Point mutations in a nanobody designed against Cas2

The target was the CRISPR-associated endoribonuclease Cas2 from Thermoprotei.

Target sequence: MYLVIYDISDDPLRTKVAAFLKSKGLTRIQYSAFVGKLTSSQLRDVVAGVKLLTRGRDSERLNVQVFPITESQYEQRTVIGKTYGEEDVVVT

Starting nanobody, numbered sequentially along the chain: QVQLQESGGGLVQAGGSLRLSCAASGSSSSFPIMGWYRQAPGKQRELVAAIASDGFTNYANSVKGRFTISRDNAANTVYLQMNSLKPEDTAVYYCNVEVFINLPTSYRYWGQGTQVTVSS

Predicted complex (target, then binder):
Amino acid sequence: MYLVIYDISDDPLRTKVAAFLKSKGLTRIQYSAFVGKLTSSQLRDVVAGVKLLTRGRDSERLNVQVFPITESQYEQRTVIGKTYGEEDVVVT
Amino acid sequence: QVQLQESGGGLVQAGGSLRLSCAASGSSSSFPIMGWYRQAPGKQRELVAAIASDGFTNYANSVKGRFTISRDNAANTVYLQMNSLKPEDTAVYYCNVEVFINLPTSYRYWGQGTQVTVSS
Repeated sequence: MYLVIYDISDDPLRTKVAAFLKSKGLTRIQYSAFVGKLTSSQLRDVVAGVKLLTRGRDSERLNVQVFPITESQYEQRTVIGKTYGEEDVVVT
Repeated sequence: QVQLQESGGGLVQAGGSLRLSCAASGSSSSFPIMGWYRQAPGKQRELVAAIASDGFTNYANSVKGRFTISRDNAANTVYLQMNSLKPEDTAVYYCNVEVFINLPTSYRYWGQGTQVTVSS
């Protein structure tokens, strides 16, 4: 599975990146953090889409990072504070 | 390693249309990102439109609603349909492709450019 985190100063771009990541089946866990299982092909599509959305913005505060993580590492995370969205229902 | 063959530029009257094509070939058989940039004399090169292999697109605000990017993945070819052309669209148009080697490593390749001139 993969963790995607970002720091994007431009509000419209930040919204587009979030919508894009959601459209690729990733789950939002913080305002600027998404997780999910991706095949190699799906990972390439995610990276391509983020690169495409962020091109030509060299003067802006913009950073996107993609980390491979194991499902076990994610499940063993410590959560302090409220979960993003406070959802108890899993939608498949 | 990658060769780009651009076509479709030329001289057209304002309000007219042109279609640009760019065929990619070489050592890679996959091009995750293909796109078009333009550069007018004395200006910086700017993104016009880009398209990912899954069909996701991004357009410059100045061309939204007038230009349409598309691609044929089997032919490794990207197209730019330019409608309602204006004199300010006059520029050299460059094809650009990106190849993923290993994420995070990728390379971008540029075409020679094709001139588009829009007269009033």

All structures and binding changes described here were computed predictions, not measurements.

The first mutant, F100Y in the nanobody's CDR3, was a poorer predicted binder than the starting design, which served as the reference. F100 had rested against target R44, V47, A48 and K51. The tyrosine kept only the R44 packing and formed hydrogen bonds to the backbone of R44 and A48, while binder P104 and S106 gained hydrogen bonds to target K51. These polar contacts apparently did not repay the lost nonpolar fit.

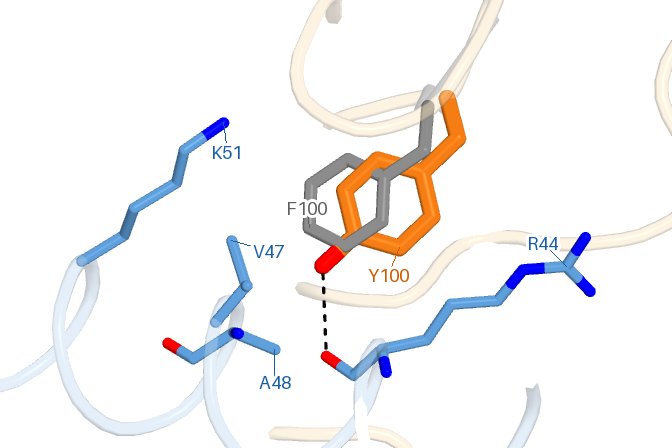
F100Y is shown with target R44, V47, A48 and K51, with the old side chain gray, the new one orange and target residues blue. Here and below, any dashes link polar atoms that lie close in one sampled model; the discussion ignores those that don't recur across predictions.

With E98G, computed binding went down sharply. E98, in CDR3, had formed salt bridges with target K51 and R55, two basic residues close together in the chain. Glycine offered them no counter-charge, and the nanobody could no longer be placed reliably on the target.

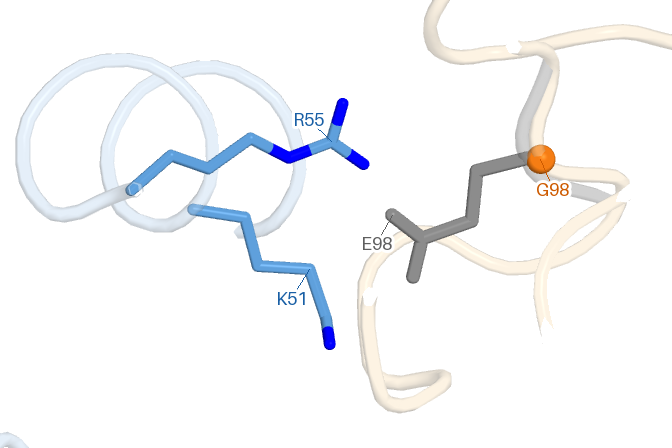
E98G is laid onto the earlier design's pose, beside target K51 and R55.

S106V was predicted to be harmful. This CDR3 serine had only grazed target K51, and valine found no lasting partner. Elsewhere, binder L47 met target R55, but binder I33 and A50 lost their respective contacts with target R55 and L52, so the cost may have been indirect.

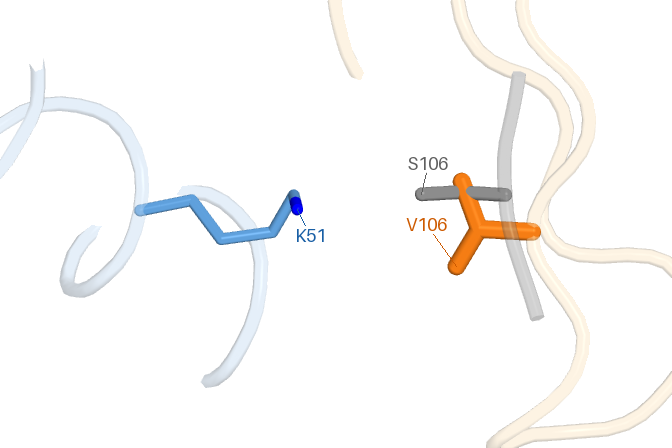
S106V is shown with target K51.

S30D left computed binding about the same and was not kept. The CDR1 serine had made no consistent contact, whereas aspartate formed a salt bridge with target R44. An ion pair can gain little over leaving both charges in water, which may be why this one brought no benefit.

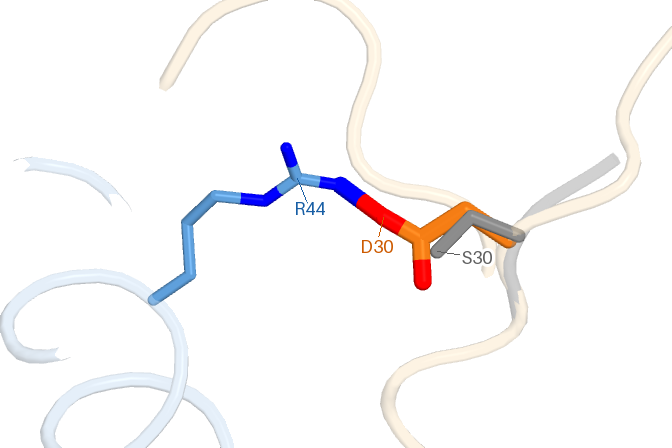
S30D is shown with target R44.

F100I gave a poorer predicted binder. Isoleucine stayed against target R44 and bonded to it through its own backbone, but gave up the ring's contacts with V47, A48 and K51. Binder N58 reached target L53 and binder S106 bonded to K51, while binder L103 left R44. The shorter, branched side chain seemed unable to cover the helix as phenylalanine had.

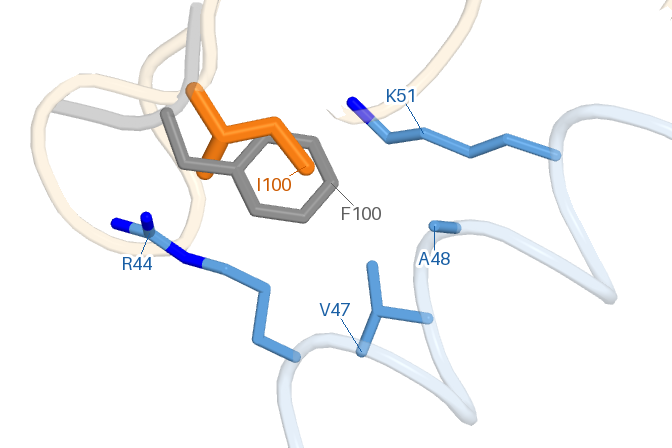
F100I is shown with target R44, V47, A48 and K51.

Computed binding went down with S106N. Asparagine turned the serine's glancing contact with target K51 into a hydrogen bond, which would ordinarily look like a gain. As with valine, however, binder I33 lost contact with target R55, hinting that a larger residue here disturbed the fit elsewhere.

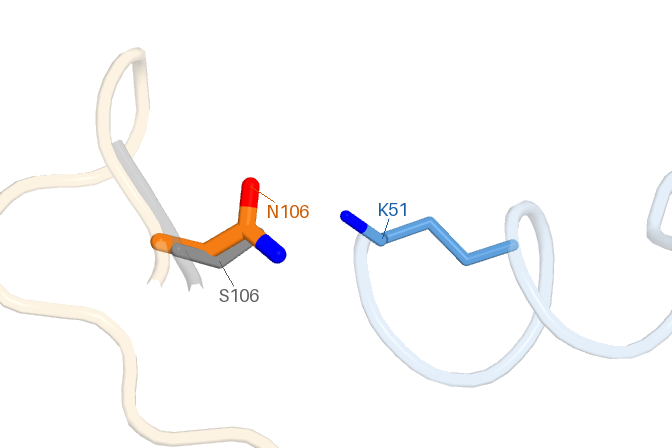
S106N is shown with target K51.

I33E was predicted to be very harmful. The CDR1 isoleucine had nestled against target A48, K51 and R55, and with glutamate there was no trustworthy arrangement of the complex. An acid might seem a natural partner for lysine and arginine, but both have long hydrocarbon stems. Together with alanine, those stems probably presented a nonpolar surface where burying a charge was costly.

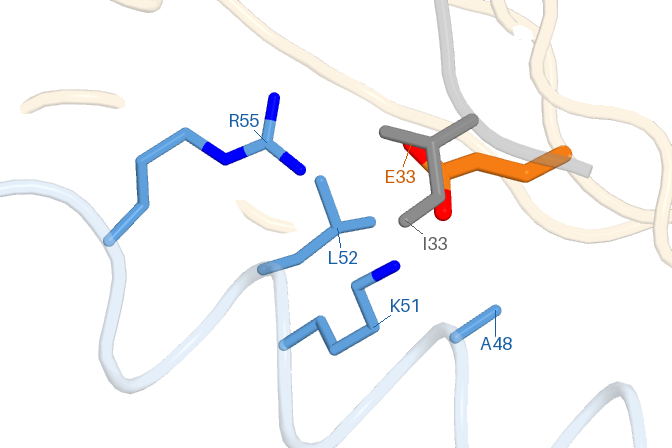
I33E is shown with target A48, K51, L52 and R55.

F100Q lowered computed binding. Where phenylalanine had spanned target R44, V47, A48 and K51, glutamine merely brushed K51. A flexible amide was presumably a poor substitute for a flat hydrophobic face over the valine and alanine.

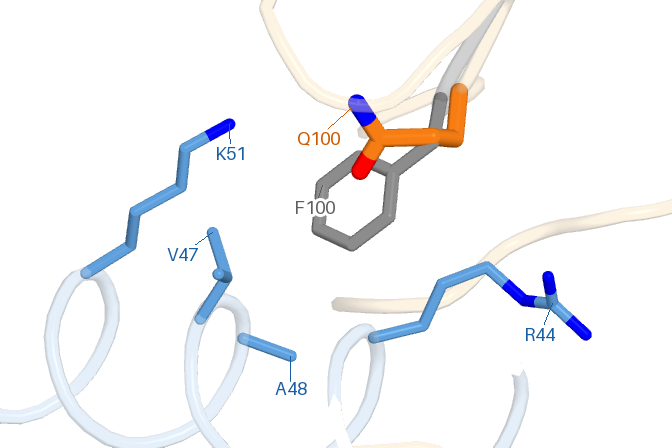
F100Q is shown with target R44, V47, A48 and K51.

The E98V mutant was a far poorer predicted binder. Valine could not form the salt bridges to target K51 and R55, and the nanobody's placement became uncertain. Since flexible glycine and branched valine had fared alike, the missing carboxylate was the likeliest common cause.

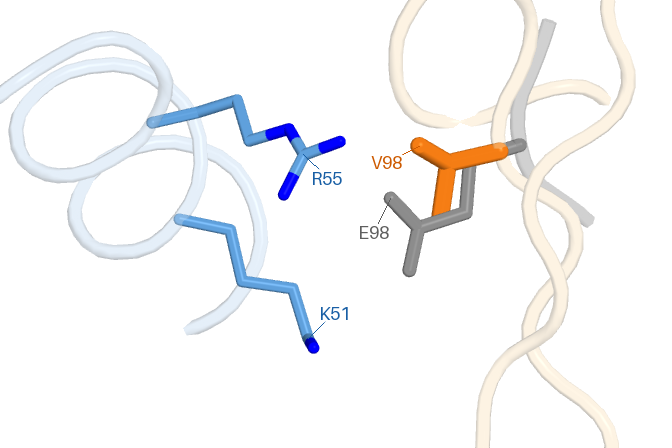
E98V is shown with target K51 and R55.

N96Y was predicted to be harmful. The CDR3 asparagine had formed a hydrogen bond with target R55, and tyrosine both bonded to that arginine and lay against it. R55 also gained contact with binder L47 and lost it with binder I33. The ring may have rearranged this corner, but the contacts did not clearly explain the decline.

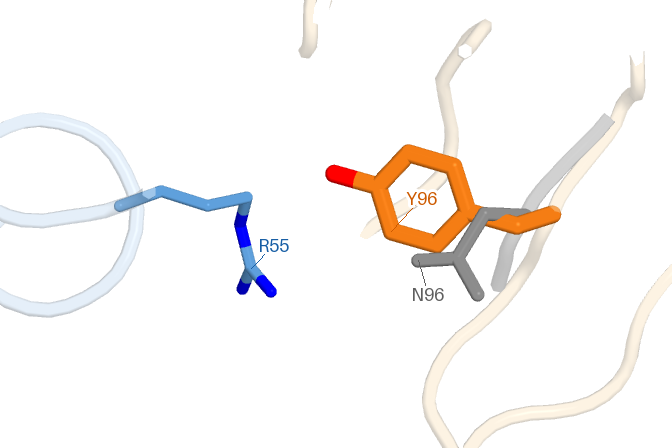
N96Y is shown with target R55.

S106H made a poorer predicted binder. Histidine formed a hydrogen bond to target K51, which serine had only skimmed, and binder I33 again parted from target R55. Valine, asparagine and histidine differ in polarity but are all larger than serine, so size seemed the shared problem.

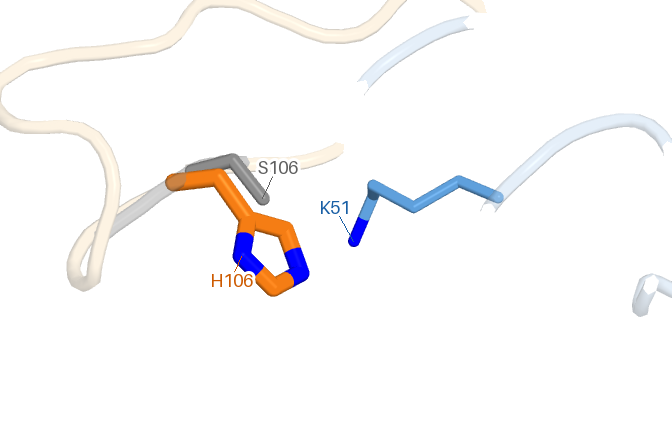
S106H is shown with target K51.

A52T was predicted to be helpful, and this mutant replaced the starting design as the reference. The CDR2 alanine had scarcely reached target A48 and L52, whereas threonine settled against A48. Binder S53 gained a hydrogen bond to target D45, and binder S106 gained one to target K51. The slightly larger side chain plausibly filled a gap and seated the loops better. Binder I33 lost target R55 here too, so that loss alone was unlikely to explain the earlier declines.

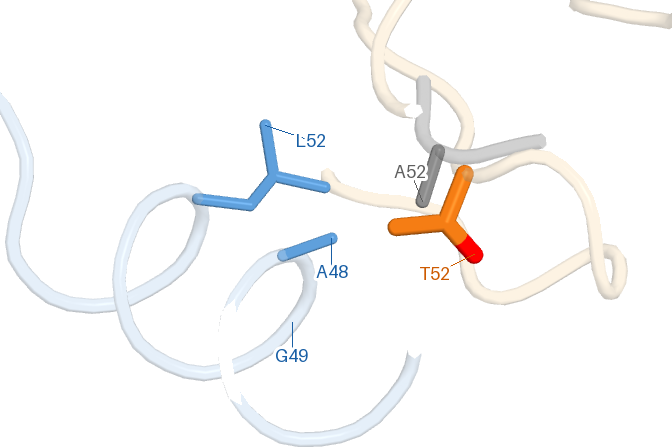
A52T is shown with target A48, G49 and L52.

When F100L was added to the new reference, computed binding fell. Leucine held on to target K51 but not R44, V47 or A48, and the bond from binder S53 to target D45 disappeared. Like tyrosine, isoleucine and glutamine, it lacked the packing against V47 and A48, suggesting that phenylalanine's shape mattered as well as its hydrophobicity.

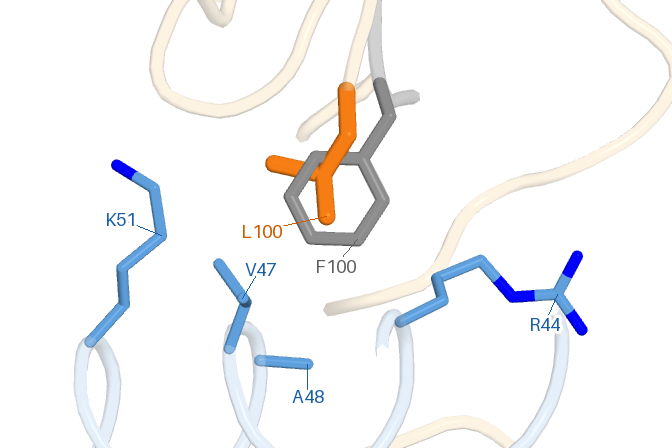
F100L is shown with target R44, V47, A48 and K51.

The I33L mutant was a poorer predicted binder. In the reference, isoleucine leaned on target A48, while leucine reached K51 and L52 as well. That wider contact did not account for the result, although isoleucine's branching close to the backbone may have suited the site better.

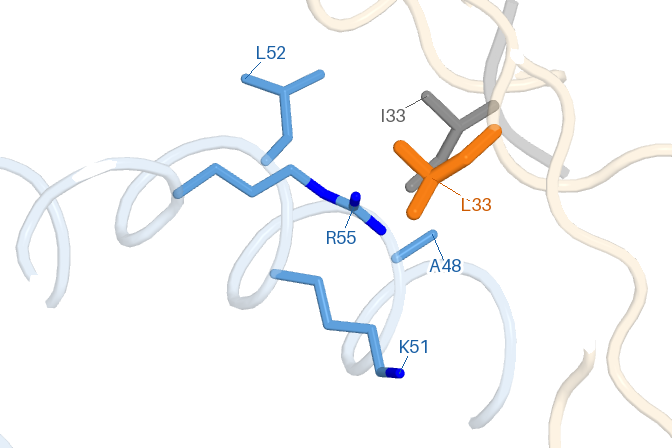
I33L is shown with target A48, K51, L52 and R55.

F56N was predicted to be harmful. This CDR2 phenylalanine had covered a hydrophobic patch formed by target F20, G49, L52 and L53, where the glycine's lack of a side chain would leave room for a ring. Asparagine retained only F20, and target R55 traded contact with binder R108 for binder I33. Uncovering most of the patch was the likely penalty.

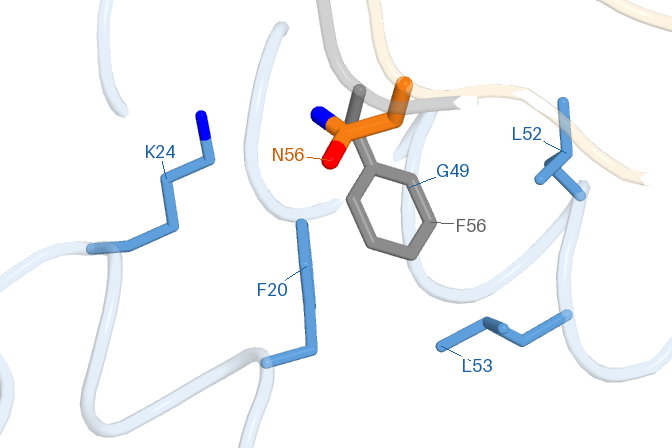
F56N is shown with target F20, K24, G49, L52 and L53.

Computed binding went up with P104S, which joined A52T in the reference. The proline's backbone had accepted a hydrogen bond from target K51, whereas serine made no persistent contact with the target. The contacts therefore did not explain the gain. Removing proline's backbone constraint might have let CDR3 adopt a more comfortable conformation.

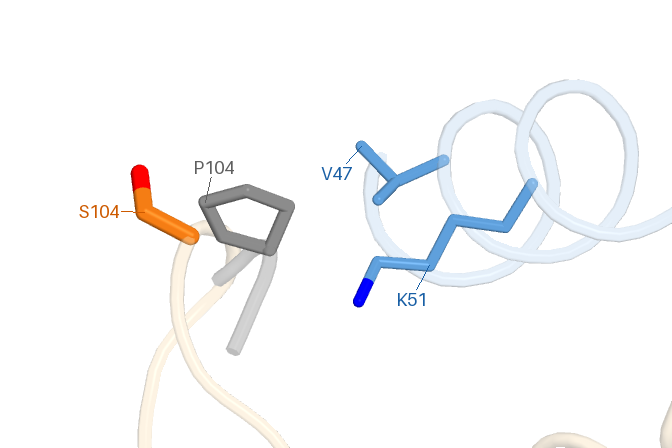
P104S is shown with target V47 and K51.

G55R, in the binder's CDR2, was predicted to be harmless but brought no gain and was not kept. Neither glycine nor arginine engaged the target consistently, suggesting that the new side chain lay clear of the interface. Binder S53 lost its hydrogen bond to target D45 without evident cost.

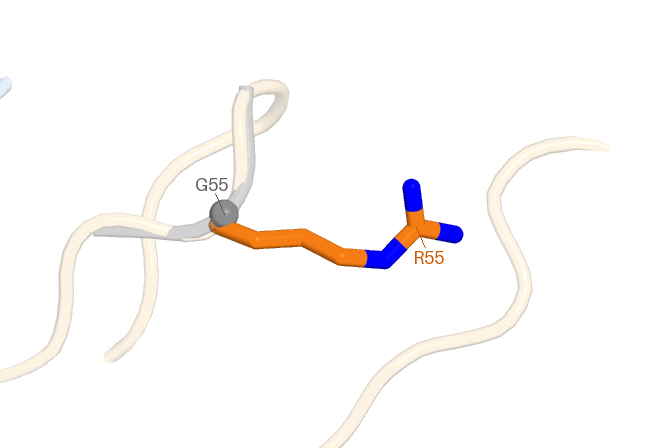
G55R is shown with no target residue near enough to be drawn.

The best design overall was A52T+P104S, a better predicted binder than the starting nanobody, with a confidently modelled interface.

Final sequence: QVQLQESGGGLVQAGGSLRLSCAASGSSSSFPIMGWYRQAPGKQRELVAAITSDGFTNYANSVKGRFTISRDNAANTVYLQMNSLKPEDTAVYYCNVEVFINLSTSYRYWGQGTQVTVSS

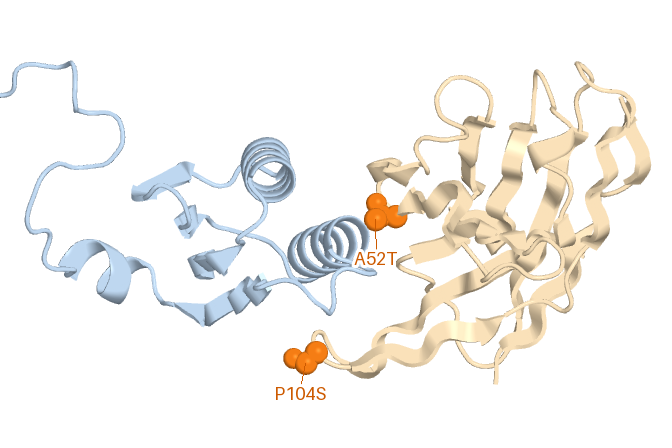
The whole final complex is shown with the target pale blue, the binder pale orange and the side chains changed by A52T+P104S as orange spheres.

Taken together, the predictions favored a binder that covered the nonpolar face of the target helix from L43 to L53 and supplied a counter-charge for target K51 and R55. That meant glutamate at binder position 98 and isoleucine at 33, the positions where mutations did the most predicted damage. It also meant phenylalanine at 100, over target V47, A48 and K51, and at 56, over target F20, G49, L52 and L53. Binder L103, A50 and N58 added packing along the helix, and binder D54 paired with target K24, though none of these was varied.

Around that core, the predictions preferred small residues in the binder: threonine at 52, serine at 104 and 106, and asparagine over tyrosine at 96. They disfavored removing the acid at 98, introducing one at 33, replacing either phenylalanine or enlarging residue 106. An extra hydrogen bond or salt bridge was no guarantee of better predicted binding, especially when it came at the expense of nonpolar packing.